The target is a bacterial protein containing a SEC-C motif. Its binding site combines helices, strands and loops around a largely aromatic pocket.

Target sequence: MKESMDTCPCGSGKAFSECCEPFIRRTSKPHTAEQLMRSRFSAYTLNEVDYLWETHHPNYRAGLTKEAISHSAKNTDWTRLDVLDHQWTENSTTAIVEFKAFFNENGKEQNLHERSNFVKEGDQWLYTDGDFNPQRASNKTIGRNDPCPCGSGKKYKKCCGR

The binder is a nanobody, numbered sequentially along its chain, and starts as: EVQLQESGGGLVQAGGSLRLSCAASGSTFSNSYMGWYRQAPGKQREVVAVIFSDGVTYYVDSVKGRFTISRDNAKNTVYLQMNSLKPEDTAVYYCNVGRVAIGNRAEWGKGTLVTVSS

Backbone model:
Amino acid sequence: MKESMDTCPCGSGKAFSECCEPFIRRTSKPHTAEQLMRSRFSAYTLNEVDYLWETHHPNYRAGLTKEAISHSAKNTDWTRLDVLDHQWTENSTTAIVEFKAFFNENGKEQNLHERSNFVKEGDQWLYTDGDFNPQRASNKTIGRNDPCPCGSGKKYKKCCGR
Amino acid sequence: EVQLQESGGGLVQAGGSLRLSCAASGSTFSNSYMGWYRQAPGKQREVVAVIFSDGVTYYVDSVKGRFTISRDNAKNTVYLQMNSLKPEDTAVYYCNVGRVAIGNRAEWGKGTLVTVSS
Repeated sequence: MKESMDTCPCGSGKAFSECCEPFIRRTSKPHTAEQLMRSRFSAYTLNEVDYLWETHHPNYRAGLTKEAISHSAKNTDWTRLDVLDHQWTENSTTAIVEFKAFFNENGKEQNLHERSNFVKEGDQWLYTDGDFNPQRASNKTIGRNDPCPCGSGKKYKKCCGR
Repeated sequence: EVQLQESGGGLVQAGGSLRLSCAASGSTFSNSYMGWYRQAPGKQREVVAVIFSDGVTYYVDSVKGRFTISRDNAKNTVYLQMNSLKPEDTAVYYCNVGRVAIGNRAEWGKGTLVTVSS
């Protein structure tokens, strides 16, 4: 984007300079996983490869390369991001963000629907991996004694359960 | 889900050649990439080569000029032609298919062993 007052690509409704730009420019750090997710979407639209690499957890990069990130960013027309859910608490070191990211392909709008996992190490949120079939998860009632879907190893009622 | 099946591994003398193939079955992503990776004993898995659906390729420096990646999009199959093999190329070779996006999405094969003897 050429103008700092333009609406942020992440779809927050804020100006880019008041939303994702400080994170991408490293003048500030995302406080929440949702902020990180939005900034990564914006970074894809702006071909900010180093930001995308640095905010993806090194242990979860599984064959990813900066060249693949660059190729994807240059060849995908990302148009819109809808954040659908954010499972996070203030002191948590893990979070889930569910989203749909929209793109044009062959003249048609397509979308990618994912529940993405994030971890906080020190003061930095990092993307790790995702669940590519989230409709199954969102349609299921999780029992109080089931393993927590966040992967903590605790029962749902003792972790993410309300 | 995508299922991946590698084939073509085996034992070969240094200087020889092998051709690996990997067929993907099931639903794949549009605008996907396919790749070959390897893991030697006691080492981290590393990229060998990647090919995108538009035919753009990437190779790690140690295999440039010796290895060639190709794909048949209609068959959802990726190939790795490995020439001038060296003992250092000994590893389990894995294929994958995926899409680099806001969230990374990739599926992996089970691997095929390549042993290059001196």

Every structure and binding effect described here is predicted by computation, not measured.

At the start, the binder's CDR3 places Ile102 in the pocket formed by target Met37, Phe41, Tyr44, Trp78 and Phe99, while CDR2 lies against the target helix bearing Glu67, Ala68 and His71. Each variant is made from, and compared with, the best design so far, called the parent.

The first variant has asparagine in place of Phe52, tryptophan in place of Asn104 and phenylalanine in place of Arg105. Phe52 rests on target Ala68 and His71, the Asn104 backbone hydrogen-bonds to target Tyr127, and Arg105 lies against target Phe132. The predicted outcome is a large loss of affinity. No reliable pose emerges to show which edit is responsible.

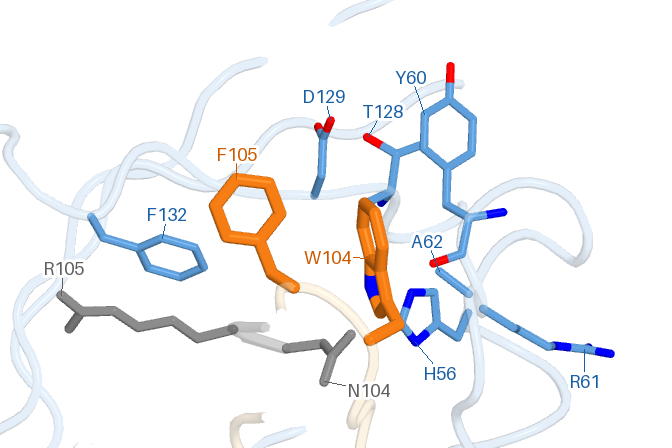
Trp104 and Phe105 laid onto the parent's pose near target His56 and Phe132, with old side chains gray, new ones orange and target residues blue. In every panel, a dashed line is a polar contact in that particular model; the description keeps to bonds found in a majority of the models.

Next come methionine in place of Arg99, histidine in place of Gly103 and glycine in place of Asn104. The old residues respectively touch target Phe103, graze Glu114 and Tyr127, and bond to Tyr127. Modelled binding comes out weaker than for the parent. In a shifted pose, Met99 meets target Trp78 and Leu112, but His103 adds little and Gly104 lacks the hydrogen bond, perhaps leaving CDR3 less well anchored.

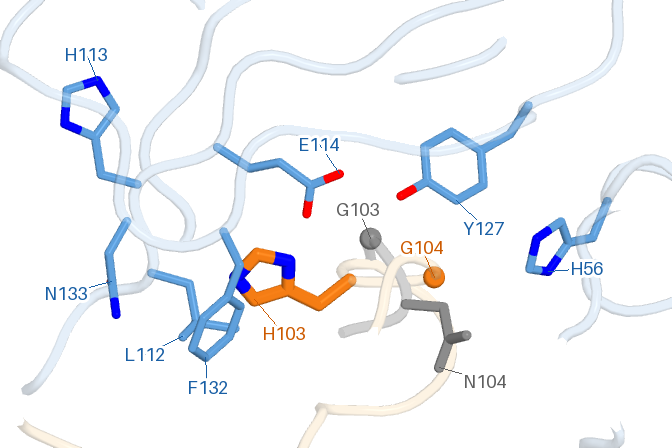
His103 and Gly104 near target His56, Glu114 and Tyr127.

Arginine in place of Ser30, lysine in place of Phe52 and glutamate in place of Ile102 alter a hydrogen-bond partner of target Glu105, a helix contact and the pocket residue. The calculations indicate that these edits strongly disfavor complex formation. The pose is uncertain, though burying a carboxylate among nonpolar side chains would probably be costly.

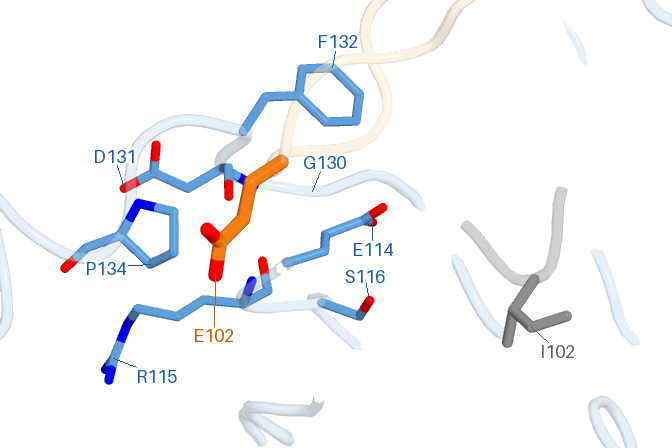
Glu102 laid onto the parent's pose, with target Glu114, Arg115 and Phe132.

Leucine in place of Phe52 and tyrosine in place of Asp54 change two neighbors of target His71, one lying against it and the other hydrogen-bonded to it. Predicted binding goes down. Without a dependable pose, the loss of this aromatic and polar pairing is only a possible cause.

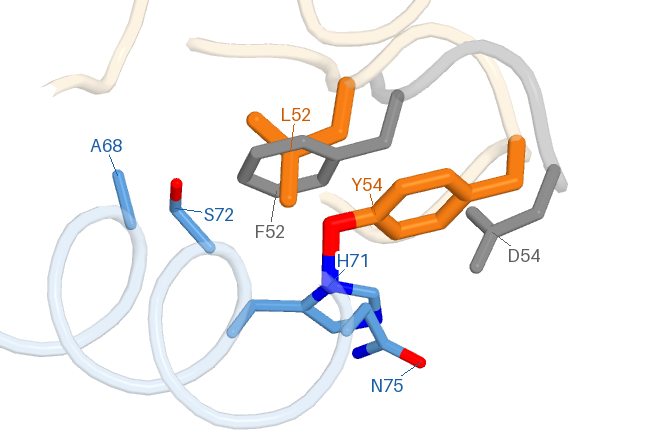
Leu52 and Tyr54 near target Ala68, His71 and Asn75.

Another variant has tyrosine in place of Arg99, valine in place of Ile102 and proline in place of Gly103. The originals touch target Phe103, the pocket and, lightly, Glu114 and Tyr127. This sequence is expected to bind more loosely. Its placement is unresolved, though proline might restrict the loop beside the pocket.

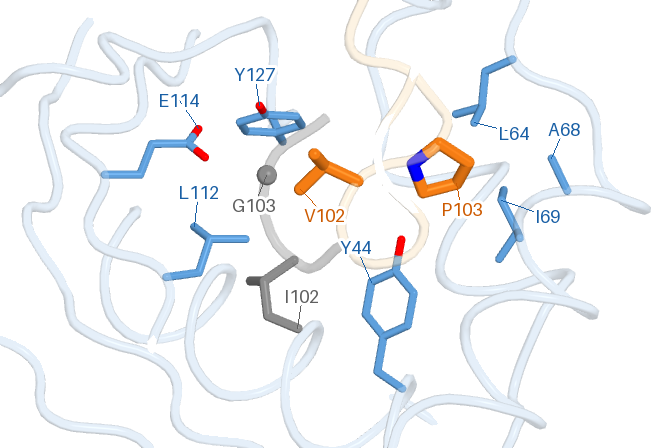
Val102 and Pro103 laid onto the parent's pose near target Tyr44, Leu64 and Tyr127.

Asparagine in place of both Phe52 and Tyr58, with serine in place of Arg105, removes two rings from the target helix and a long side chain from target Phe132. The predicted outcome is a large drop in affinity. No clear pose results, but small polar residues would plausibly cover these surfaces poorly.

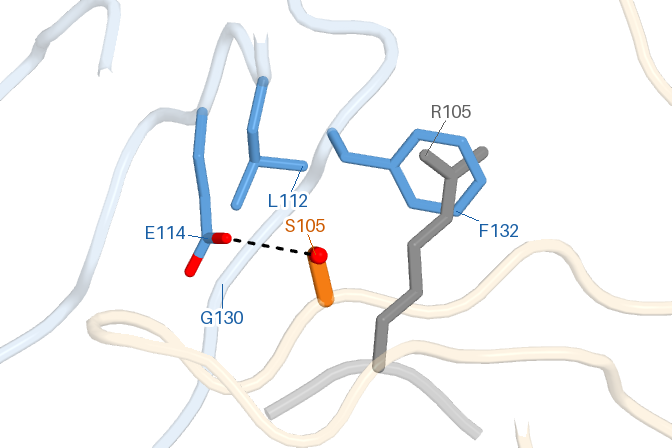
Ser105 with target Leu112, Glu114 and Phe132.

Asparagine in place of both Val56 and Arg99, with tryptophan in place of Arg105, alters contacts with target His71, Phe103 and Phe132. Computed binding is weaker than the parent's. The modelled complex is too uncertain to supply a reason.

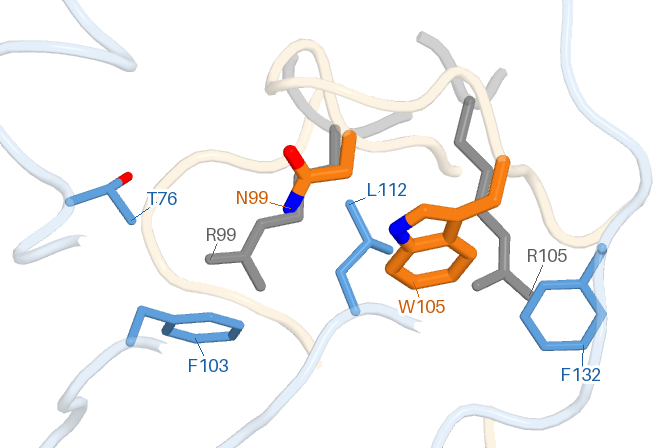
Trp105 and Asn99 with target Phe103, Leu112 and Phe132.

Histidine in place of Phe52, valine in place of Ile102 and leucine in place of Ala106 affect the helix contact, the pocket and a glancing contact with target Phe132. The calculations indicate a roughly neutral effect on complex formation, and the starting design remains the parent. In a shifted pose, His52 keeps the helix contacts and hydrogen-bonds to target Glu67, while Val102 loses target Trp78 and Arg40. Gains and losses may cancel.

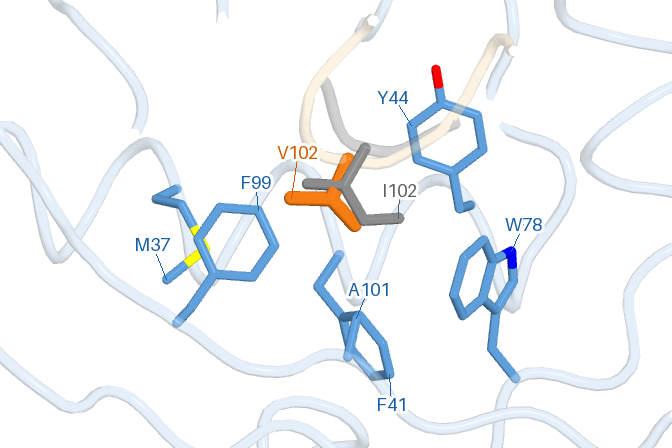
Val102 among target Met37, Phe41, Tyr44 and Phe99.

The next edits are asparagine in place of Ser53 and leucine in place of both Ala101 and Ile102. Ser53 has no stable contact, Ala101 touches target Trp78 and bonds through its backbone to Tyr44, and Ile102 occupies the pocket. Predicted binding goes up sharply, and this variant becomes the parent. Leu101 spans target Trp78 and Phe103, while Leu102 trades target Met37 for Leu112 and takes over the Tyr44 bond. The pose shifts, and binder Arg99 forms a salt bridge with target Glu105. Since Asn53 only grazes target His71, fuller nonpolar burial by CDR3 is a likely reason, although no edit is isolated.

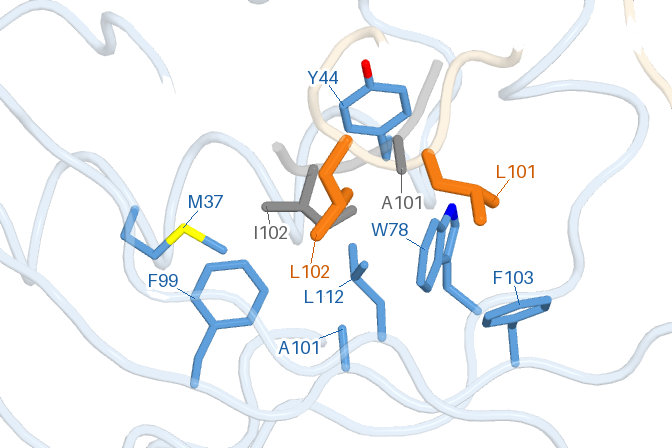
Leu101 and Leu102 with target Tyr44, Trp78, Phe103 and Leu112.

Glycine in place of both Val100 and Leu102 then accompanies tyrosine in place of Asn104. Val100 touches target Tyr44, Leu64, Ala68 and Ser72, Leu102 fills the pocket, and Asn104 now meets target Ala62 and Leu64. This sequence is predicted to bind far more loosely. Tyr104 settles on the target loop from Ala62 to Leu64, but the glycines keep only backbone hydrogen bonds, suggesting that the missing side chains matter greatly.

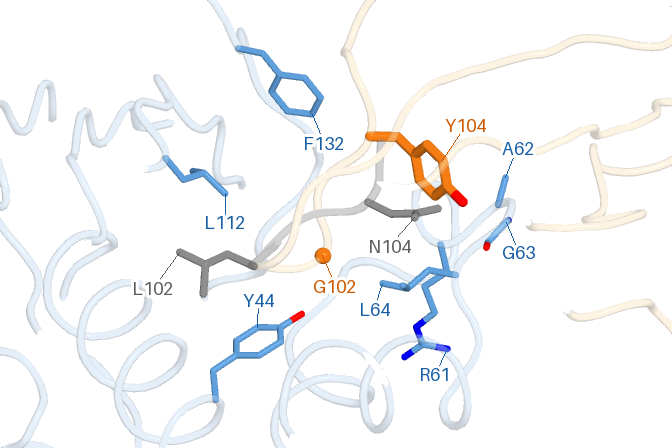
Gly102 and Tyr104 with target Tyr44, Ala62 and Leu64.

Isoleucine in place of Leu102 and tyrosine in place of Asn104 alter the same pocket and loop contacts. The predicted outcome is a gain of affinity, and both edits are carried forward. Ile102 adds target Met37 and a backbone bond to Arg40. Tyr104 lies against target His56, Ala62 and Leu64, hydrogen-bonding to the backbone of the latter two. Tyrosine's combination of ring and hydroxyl probably suits this loop, though either edit may contribute.

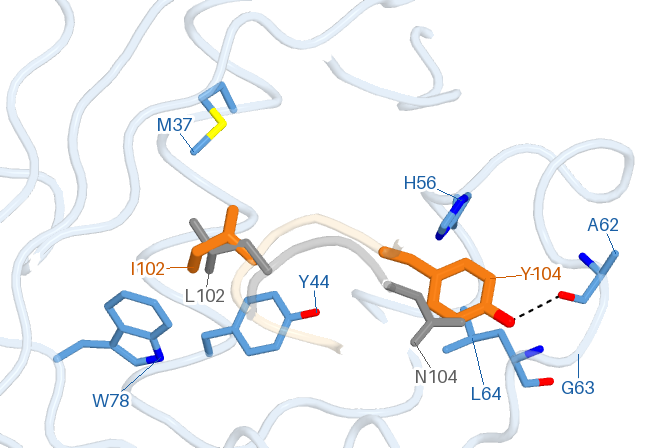
Ile102 and Tyr104 with target Met37, Tyr44, His56 and Leu64.

The following variant has leucine in place of Thr57, serine in place of Gly98 and leucine in place of Ile102. Of the old residues, only Ile102, in the pocket, steadily touches the target. Modelled binding comes out stronger, making this the parent. Leu102 gives up target Met37 and Arg40, and neither Leu57 nor Ser98 makes a lasting contact, so the contacts do not explain the gain.

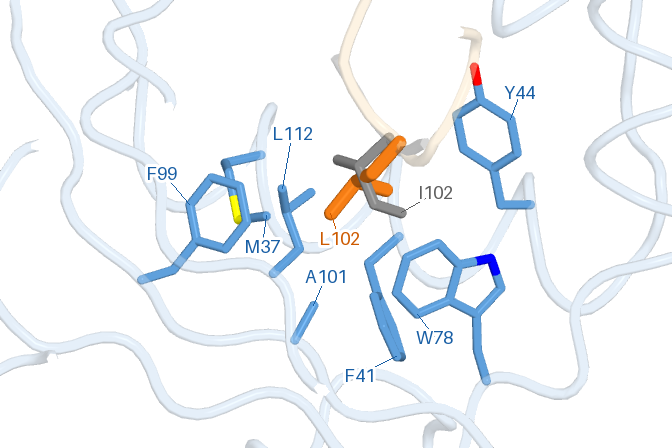
Leu102 among target Phe41, Tyr44, Trp78 and Phe99.

Leucine in place of Tyr33 and alanine in place of Arg105 shrink the side chains resting on target Ala68 and Phe132. The calculations indicate that complex formation is strongly disfavored. Ala105 still reaches Phe132, but Leu33 scarcely meets Ala68, and binder Leu102 loses its bond to target Tyr44. The larger residues may help hold CDR3 in position.

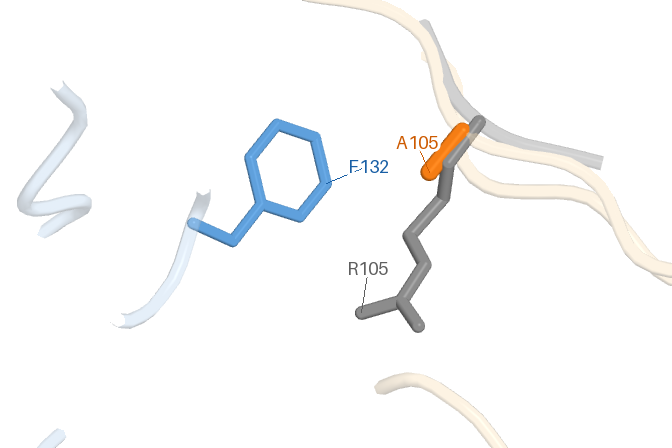
Ala105 beside target Phe132.

Proline in place of Asp54, aspartate in place of Tyr58 and valine in place of Leu101 change the partners of target His71, Glu67, and the Trp78 and Phe103 pair. Predicted binding falls steeply. No trustworthy pose is found, but aspartate could repel Glu67, and valine may be too short to span both rings.

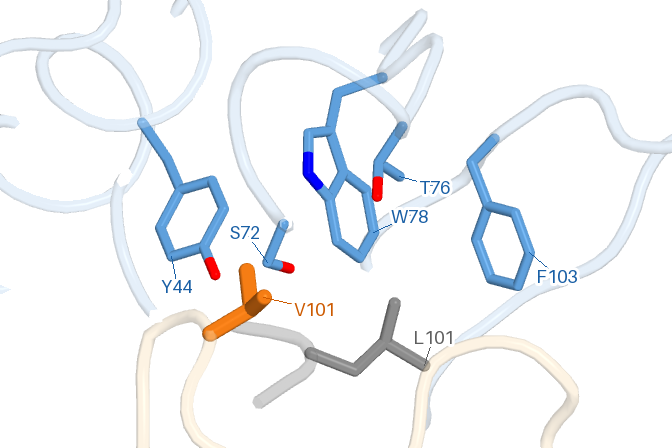
Val101 with target Tyr44, Trp78 and Phe103.

Arginine in place of Tyr58, aspartate in place of Leu101 and glycine in place of Tyr104 affect contacts with target Glu67, the same aromatic pair and the Ala62 loop. This sequence is expected to bind much more loosely. Its pose is undetermined, although a charge facing aromatic rings and a lost loop contact are both plausible penalties.

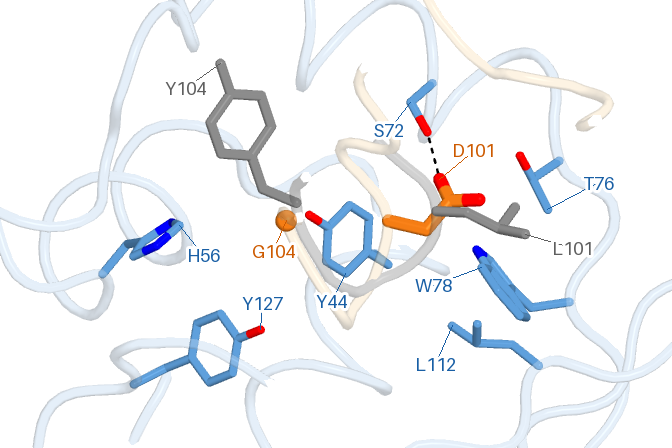
Gly104 and Asp101 with target His56, Trp78 and Tyr127.

Glycine in place of Asn31 and isoleucine in place of Leu101 alter a hydrogen-bond partner of target Glu105 and the residue bridging target Trp78 and Phe103. The predicted outcome is a loss of affinity. Gly31 makes no stable contact and Ile101 keeps only Trp78, so the missing bond, the different branching or both may be responsible.

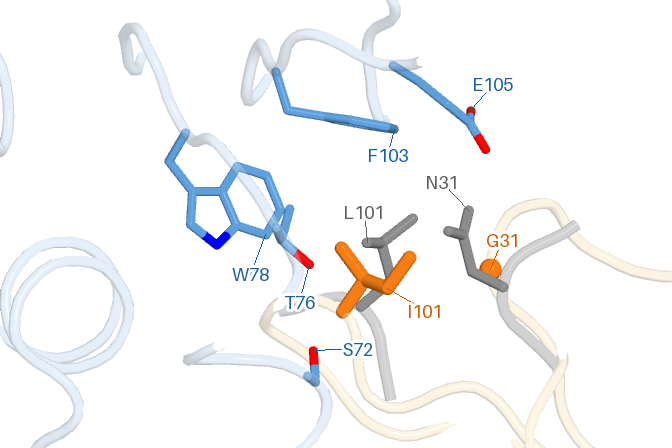
Ile101 and Gly31 with target Trp78, Phe103 and Glu105.

A further variant has phenylalanine in place of Tyr33, tryptophan in place of Tyr58 and leucine in place of Arg99. The tyrosines rest on target Ala68 and Glu67, while Arg99 now only brushes target Leu112 and Phe132. Computed binding comes out weaker than for the parent. Both new rings keep their partners, but Leu99 has none, binder Asn31 loses target Glu105, and binder Val100 loses target Tyr44. The cost may therefore be indirect.

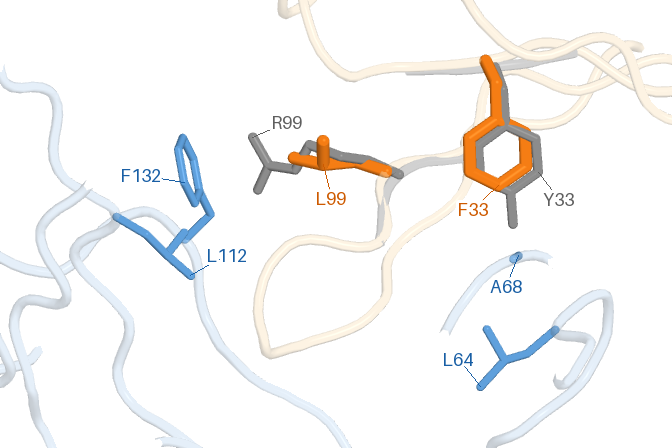
Phe33 and Leu99 with target Ala68, Leu112 and Phe132.

The best design overall carries Asn53, Leu57, Ser98, Leu101, Leu102 and Tyr104. It has a confidently modelled interface and is predicted to bind far better than the starting nanobody.

Its sequence is: EVQLQESGGGLVQAGGSLRLSCAASGSTFSNSYMGWYRQAPGKQREVVAVIFNDGVLYYVDSVKGRFTISRDNAKNTVYLQMNSLKPEDTAVYYCNVSRVLLGYRAEWGKGTLVTVSS

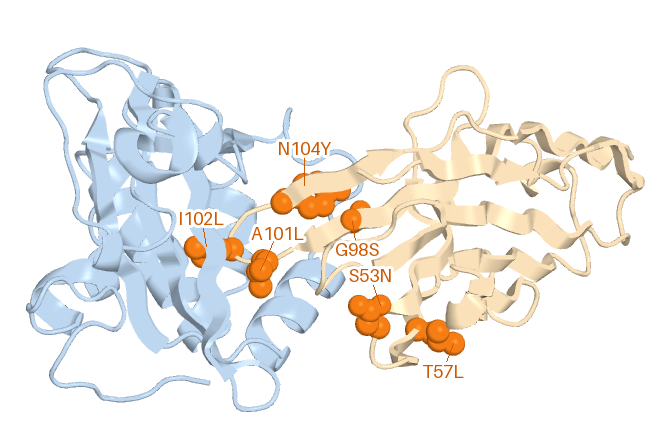
The final complex, with the target pale blue, the binder pale orange and side chains that differ from the start as orange spheres.

Against this target, the predictions favor a CDR3 with an aliphatic tip: valine at 100 against the helix, leucine at 101 across target Trp78 and Phe103, and leucine or isoleucine at 102 in the pocket. Alongside that tip, they favor tyrosine at 104 on the target's Ala62 loop and keeping Arg105 by target Phe132. The helix appears best served by rings at binder positions 33, 52 and 58, while binder Asp54 and Asn31 supply hydrogen bonds to target His71 and Glu105. Because the edits come in groups, these preferences remain inferences. The predictions argue against glycine or acidic residues at the CDR3 tip, and against exchanging the helix-facing rings for nonaromatic side chains.